# Editing a minibinder against a SnoaL-like polyketide cyclase

The target is a SnoaL-like polyketide cyclase. Its binding site is a sheet of strands, with small alanines and larger nonpolar residues bordered by charged ones, plus an adjoining loop and helix.

Target: MQKSQAGEEHNIDIVREYMEISYTPGRASAQAVSHLCAPHNRFIAPTTFPGIHTLEEYAEDHGRLMEQVNDLHIVTFDVLFADTDRVCLRYSAEGAHRGAPHGEIQPTGRTARWSAAALFQVADGKLVEFIKEWNKLYMWEQLGWPPSECLTAGQAAENRK

Starting binder, 89 residues: GRREDFRVYTADTVDVDDPDFSPAERAALREALARFAAIKADDPDAKIAIFFNFVRDDDGDDDGADYSFLMVVMKTKDGVIPAANLSRR

Predicted starting complex, target first:
């Protein structure tokens, strides 16, 4: 990949489009993002997304969340840098549980707002990696969803080491 | 209630001894900063970004952050290095 300002701006545009689709109710799906994704890509957030390993899977899972938190959207989108093949950003999102039930929990009407850090890698105009850090329990707590169910499978220790 | 605090530091602005960091976060920061110092010796224009987010009880109960995450990235002449990422509760 040629290192240039135009190439870095293009990488930012690819990331922005992927995130916009993934954070738009009714649009987020594996199919909707597949044109942005490299064939062999990785989504990395093993503590908060056990069993989700690709960018397409992340978008599909996020679409399911947005059936419940049906006005979920990005509030701030702050690209901190783009260099060569990486785009690093922080963002915030918010939404309320007013859609489908969460398991047996009827819509709580509660609003959550949370932040995340993201590091993407782009190769040859396609996304190859997305590393996410965020406080999933903080989102669940605000929505009124029981924290004990948030981390049942693949529950992470506070630190890997 | 709870309050989220999202901080971005550099090597010059981070206080590794800040009690808001967990022991594991502090250890990861020390390791990342040592690595960064080594990189900067050969690449004086290298940059480091330290993303620290934590959530604490806003009601005056000062028992520390209940949730947090730390992500450290370095921008070098050869590209961007994802140097650390971890979360606690």
């Amino acid at each position: 990949m040629q290192k240039s300002q135009a190439g870095e701006e293009h990488n930012i545009d690819i990331v922005r489009e992927y995130m916009e689709i993934s954070y738009t109710p009714g649009r987020a799906s594996a199919q909707a993002v597949s044109h942005l994704c490299a064939p062999h890509n990785r989504f990395i957030a093993p503590t908060t997304f056990p069993g989700i390993h690709t960018l397409e899977e992340y978008a599909e899972d996020h679409g399911r969340l947005m059936e419940q938190v049906n006005d979920l959207h990005i509030v701030t989108f702050d690209v901190l840098f783009a260099d060569t093949d990486r785009v690093c950003l922080r963002y915030s999102a918010e939404g309320a549980h007013r859609g489908a039930p969460h398991g047996e929990i009827q819509p709580t009407g509660r609003t959550a707002r949370w932040s995340a850090a993201a590091l993407f890698q782009v190769a040859d105009g396609k996304l190859v990696e997305f590393i996410k850090e965020w406080n999933k329990l903080y989102m669940w707590e605000q929505l009124g969803w029981p924290p004990s169910e948030c981390l049942t499978a693949g529950q992470a220790a506070e630190n890997r080491k | 209630g709870r309050r989220e605090d999202f901080r971005v530091y550099t090597a010059d602005t981070v206080d590794v001894d800040d009690p808001d960091f967990s022991p594991a976060e502090r250890a990861a920061l020390r390791e990342a900063l040592a690595r960064f110092a080594a990189i900067k010796a050969d690449d004086p224009d290298a940059k480091i970004a330290i993303f620290f987010n934590f959530v604490r009880d806003d009601d005056g109960d000062d028992d520390g952050a209940d949730y947090s995450f730390l992500m450290v990235v370095m921008k070098t002449k050869d590209g961007v290095i994802p140097a650390a990422n971890l979360s606690r509760r």

All structures and binding outcomes here are computed, and none is measured. Each design edits the running best, initially the starting binder. Residues belong to the binder unless marked as the target's.

## K75N and R88H

K75, on strand 3, rests against target D83, while loop residue R88 has no lasting contact. In which direction do K75N and R88H push binding?

Prediction: Nowhere; it stays about level. N75 hydrogen-bonds to target D83 and R86 and touches target F81, perhaps an even trade for lysine. Neither edit is kept.

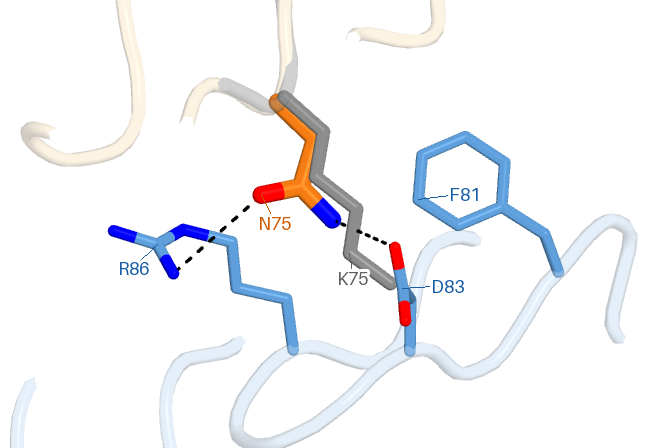
K75N beside target F81, D83 and R86, with the old side chain gray, the new one orange and target residues blue. In every panel, a dashed line is a polar contact in that particular model; the text goes by what most predictions agree on, which may be fewer bonds.

## F51R and Y67Q

F51, on strand 2, meets target L80, C88 and A117. Y67, on strand 3, lies against target N135, L137, Y138 and E141. Do F51R and Y67Q hurt binding?

Prediction: Yes, they hurt it, and both are dropped. R51 loses target C88, while Q67 retains most of tyrosine's partners. Charge in a nonpolar patch may be costly, though either edit could be responsible.

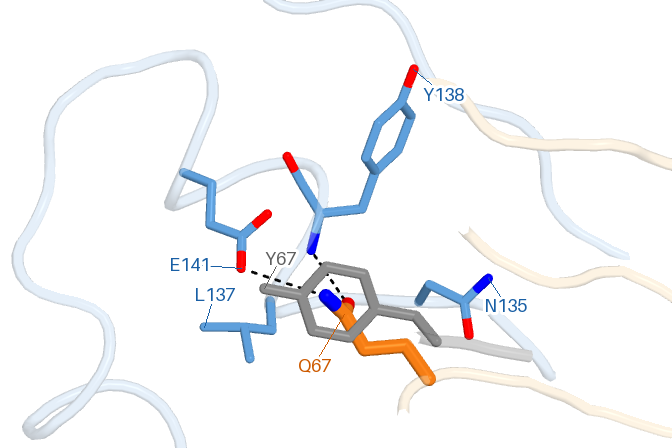
Y67Q with target N135, L137, Y138 and E141.

## M71G

M71, on strand 3, covers target A117, A118 and E133. Should you worry that M71G might damage binding?

Prediction: Yes, binding is expected to worsen. Glycine makes no stable contact and the binder shifts, probably because nothing now fills the space above the target's small alanines. M71 stays.

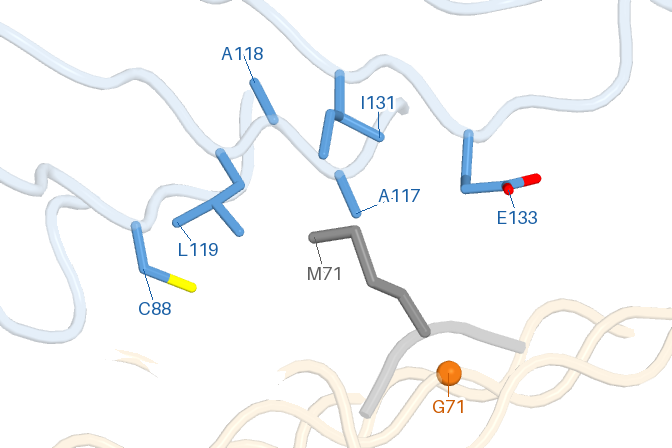
M71G with target A117, A118 and E133.

## V8Y and M71H

V8, on strand 1, touches target R90, and M71 sits over the target's alanines. Is binding gained or reduced with V8Y and M71H?

Prediction: Greatly reduced, so neither is kept. The binder shifts, Y8 meets target L80, and H71 hydrogen-bonds to target E133 but leaves the alanines. As with glycine, losing nonpolar cover may matter, although Y8 could contribute.

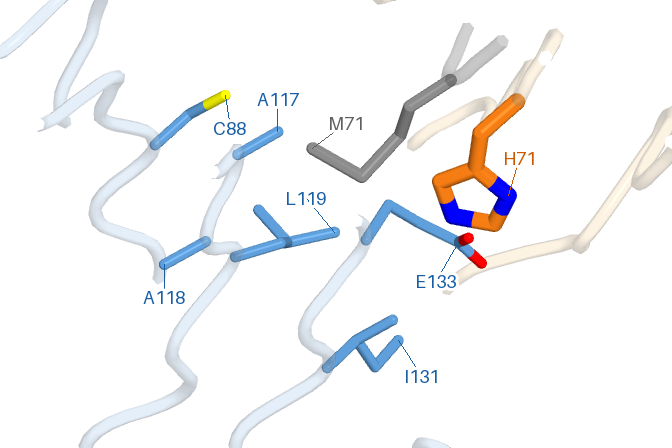
M71H with target A117, A118 and E133.

## L70K and R89K

L70, on strand 3, grazes target E133, and loop residue R89 brushes target L137. Is the binder weaker or stronger with L70K and R89K?

Prediction: Much weaker, and the pair is dropped. K70 forms a salt bridge with target E133, but K89 has no regular partner and the binder shifts, losing hydrogen bonds to target N135 and E141. The new bridge apparently cannot repay that disruption.

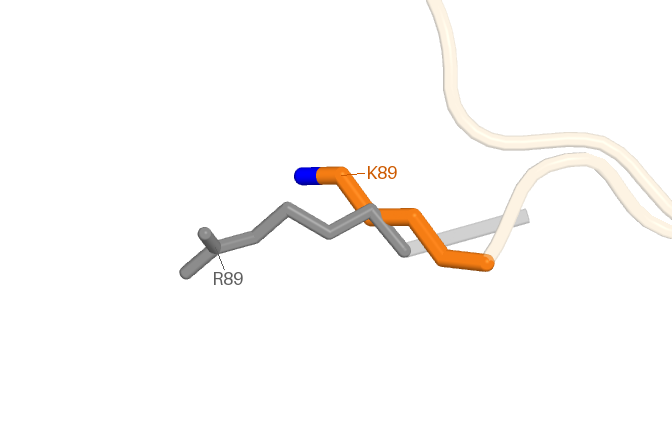
R89K, with no target residue near enough to draw.

## R88A

R88 holds no persistent contact from its loop. In which direction does R88A push binding?

Prediction: Essentially nowhere. A88 only skims target L137, suggesting that arginine contributes little here. The running best stands.

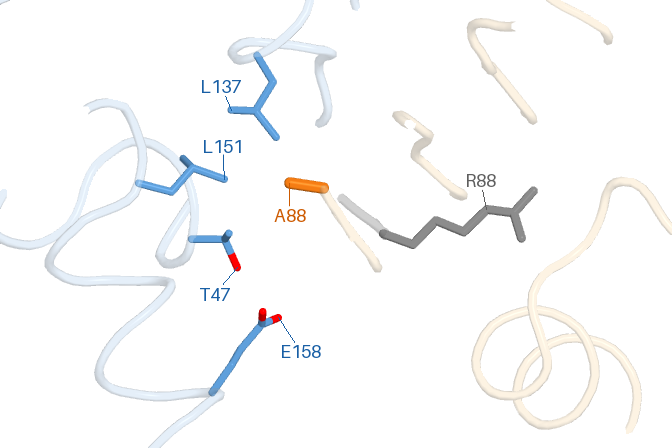
R88A with target T47, L137, L151 and E158.

## V55T

V55, on strand 2, leans on target Y138. Does V55T hurt binding?

Prediction: No, binding is essentially unchanged. Threonine preserves that contact, probably because its branched shape resembles valine's. The edit is not carried forward.

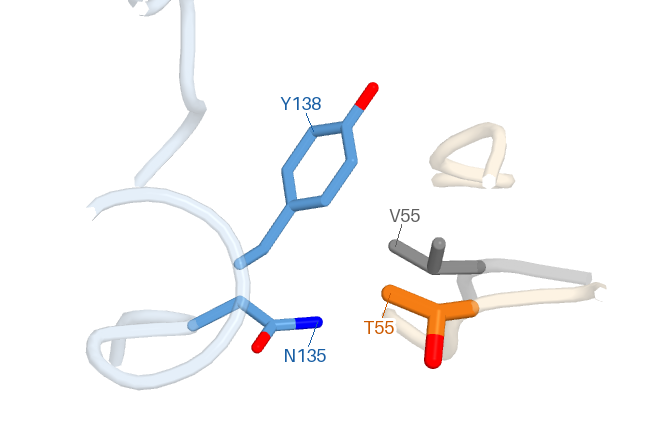
V55T with target N135 and Y138.

## V55I and F69L

V55 touches target Y138, while F69, on strand 3, spans target A116, A117, E133 and W134. Are V55I and F69L cause for worry?

Prediction: Yes, binding should worsen, so both are dropped. I55 adds contact with target N135, but L69 retains only target E133. Leucine probably cannot cover the sheet as a broad ring does, though this design cannot separate the edits.

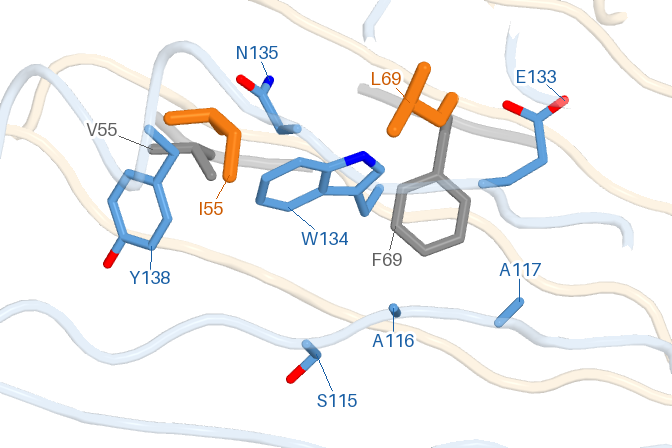
F69L and V55I with target A116, A117, E133, W134, N135 and Y138.

## R88N

Loop residue R88 still lacks a regular partner. Is binding gained or reduced with R88N?

Prediction: Gained, making this the running best. N88 also has no lasting contact, but neighboring R89 settles against target L137. The loop may sit more favorably; the contacts offer no firm explanation.

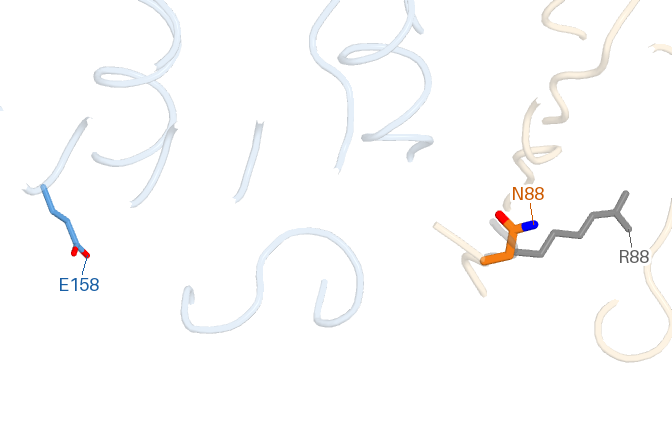
R88N with target E158.

## V80L

V80, on strand 4, contacts target F81, D83 and R86. Is binding weaker or stronger with V80L?

Prediction: Weaker, so valine stays. Leucine keeps the same partners, while V73 loses target F81 and S68 loses a backbone hydrogen bond to target N135. Extra bulk may disturb the fit in this particular binder.

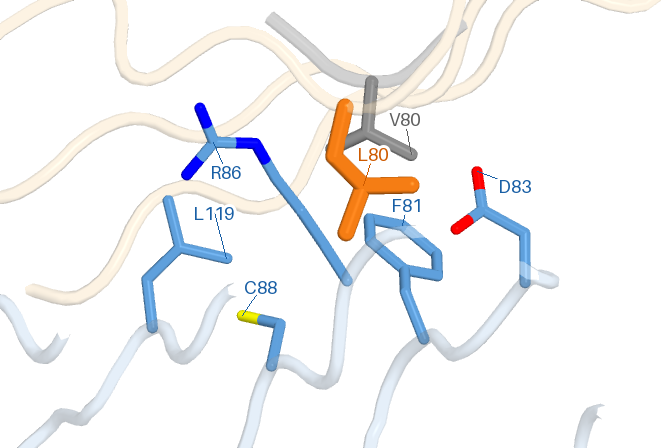
V80L with target F81, D83 and R86.

## F51V and F69V

F51 meets target L80, C88 and A117, and F69 covers target A116, A117, E133 and W134. Which way do F51V and F69V push binding?

Prediction: Sharply downward, and neither is kept. V51 retains only target A117, while V69 loses both target alanines. Shrinking both rings probably leaves the sheet poorly covered.

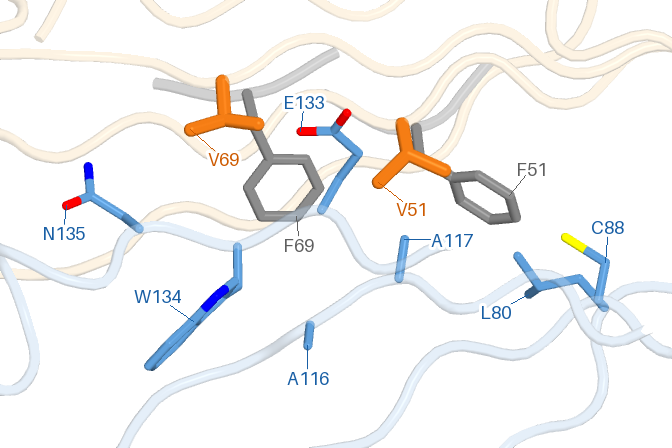
F69V and F51V with target L80, C88, A116, A117, E133 and W134.

## F51I and N85S

F51 rests on target L80, C88 and A117. N85, on strand 4, touches target I131 and hydrogen-bonds to target E133. Do F51I and N85S hurt binding?

Prediction: No, they help greatly, joining R88N in the running best. I51 touches only target L80, and S85 keeps the hydrogen bond. Elsewhere, V8 reaches target L80, F69 reaches target S115, and N88 hydrogen-bonds to target N135. Smaller side chains may let the binder settle better, but neither edit can be credited alone.

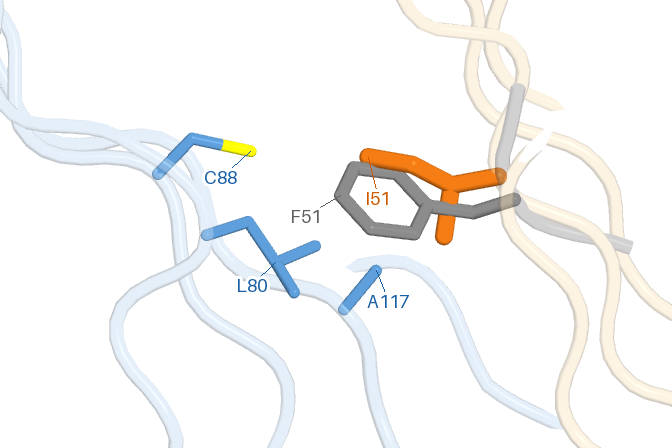
F51I with target L80, C88 and A117.

## F6E and V73I

F6, on strand 1, lies against target R90. V73, on strand 3, meets target F81 and L119. Should you fear that F6E and V73I will spoil binding?

Prediction: No, they seem to leave it alone. E6 forms a salt bridge with target R90 and a hydrogen bond with target S115, and I73 adds target C88. Losses elsewhere, including N88's hydrogen bond, may offset these gains. Neither edit is kept.

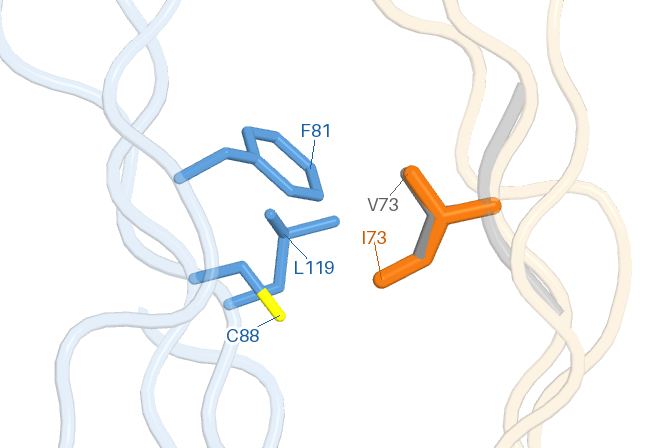
V73I with target F81, C88 and L119.

## K47E and D58E

Neither K47, on strand 2, nor loop residue D58 consistently touches the target. Is binding gained or reduced with K47E and D58E?

Prediction: Neither; it is about the same. Both glutamates also stay out of contact, which likely explains the tolerance. The running best stands.

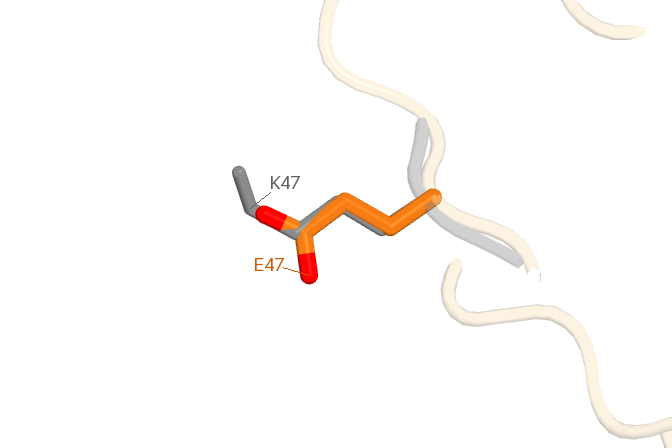
K47E, with no target residue near enough to draw.

## R2Y

R2, on strand 1, forms a salt bridge with target E141. Is the binder weaker or stronger with R2Y?

Prediction: Neither. Y2 hydrogen-bonds to target E141 and rests against target Y138, plausibly compensating for the lost charge pair. R2 stays.

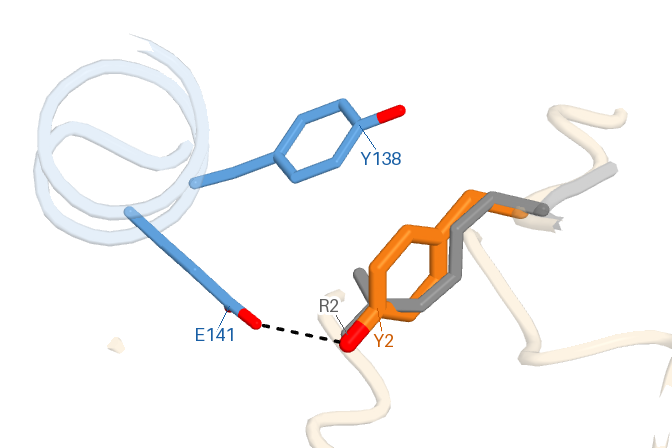
R2Y with target Y138 and E141.

## E31A and V80L

E31, on helix 1, has no stable target contact, and V80 now touches target R86. In which direction do E31A and V80L push binding?

Prediction: It stays roughly put, and neither edit is kept. A31 remains out of contact. The leucine adds target F81 and D83, perhaps offset by K75 losing its salt bridge to target D83. The contrast with V80L alone could reflect E31A or the changed running best.

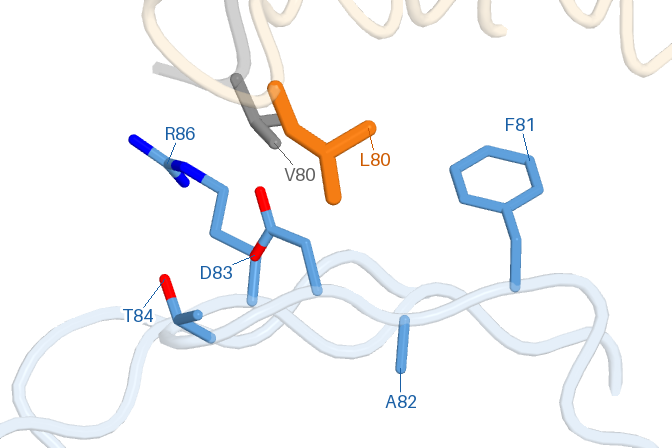
V80L with target F81, D83 and R86.

## The overall best

The best design carries F51I, N85S and R88N. It is predicted to bind far better than the start, with a confidently modelled interface.

Its sequence: GRREDFRVYTADTVDVDDPDFSPAERAALREALARFAAIKADDPDAKIAIIFNFVRDDDGDDDGADYSFLMVVMKTKDGVIPAASLSNR

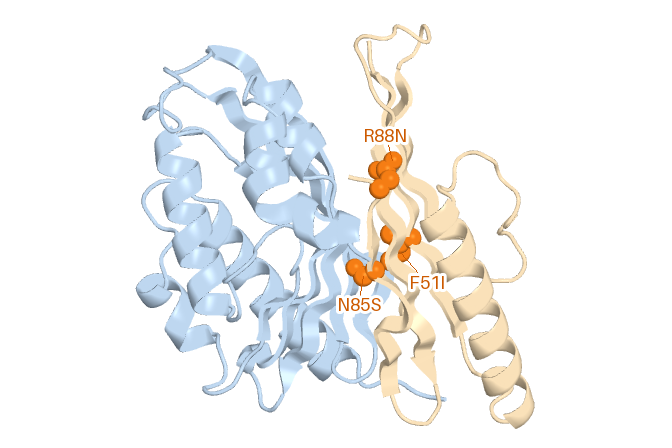
The whole complex, with the target pale blue, the binder pale orange, and F51I, N85S and R88N as orange spheres.

## What this target wants

The predictions favor nonpolar cover over the target's sheet: an aromatic ring at binder position 69 and methionine at 71 over target A117, flanked by V73 against target F81 and L119. Position 51 needs no ring, since isoleucine against target L80 does well when paired with serine at 85.

Around this core, they favor small, neutral hydrogen-bonding side chains, with S85 meeting target E133 and N88 meeting target N135. Y67 lies along the target's helix, offering both a ring and a hydrogen bond. Positions 2, 6, 55 and 75 tolerate some substitutions that preserve their partners.

The predictions argue against glycine at 71 and give no reason to enlarge V80. With less certainty, because the edits come in pairs, they also disfavor shrinking F69, histidine at 71, and positive charge at 51 or 70. An added salt bridge or hydrogen bond is no guarantee of better predicted binding.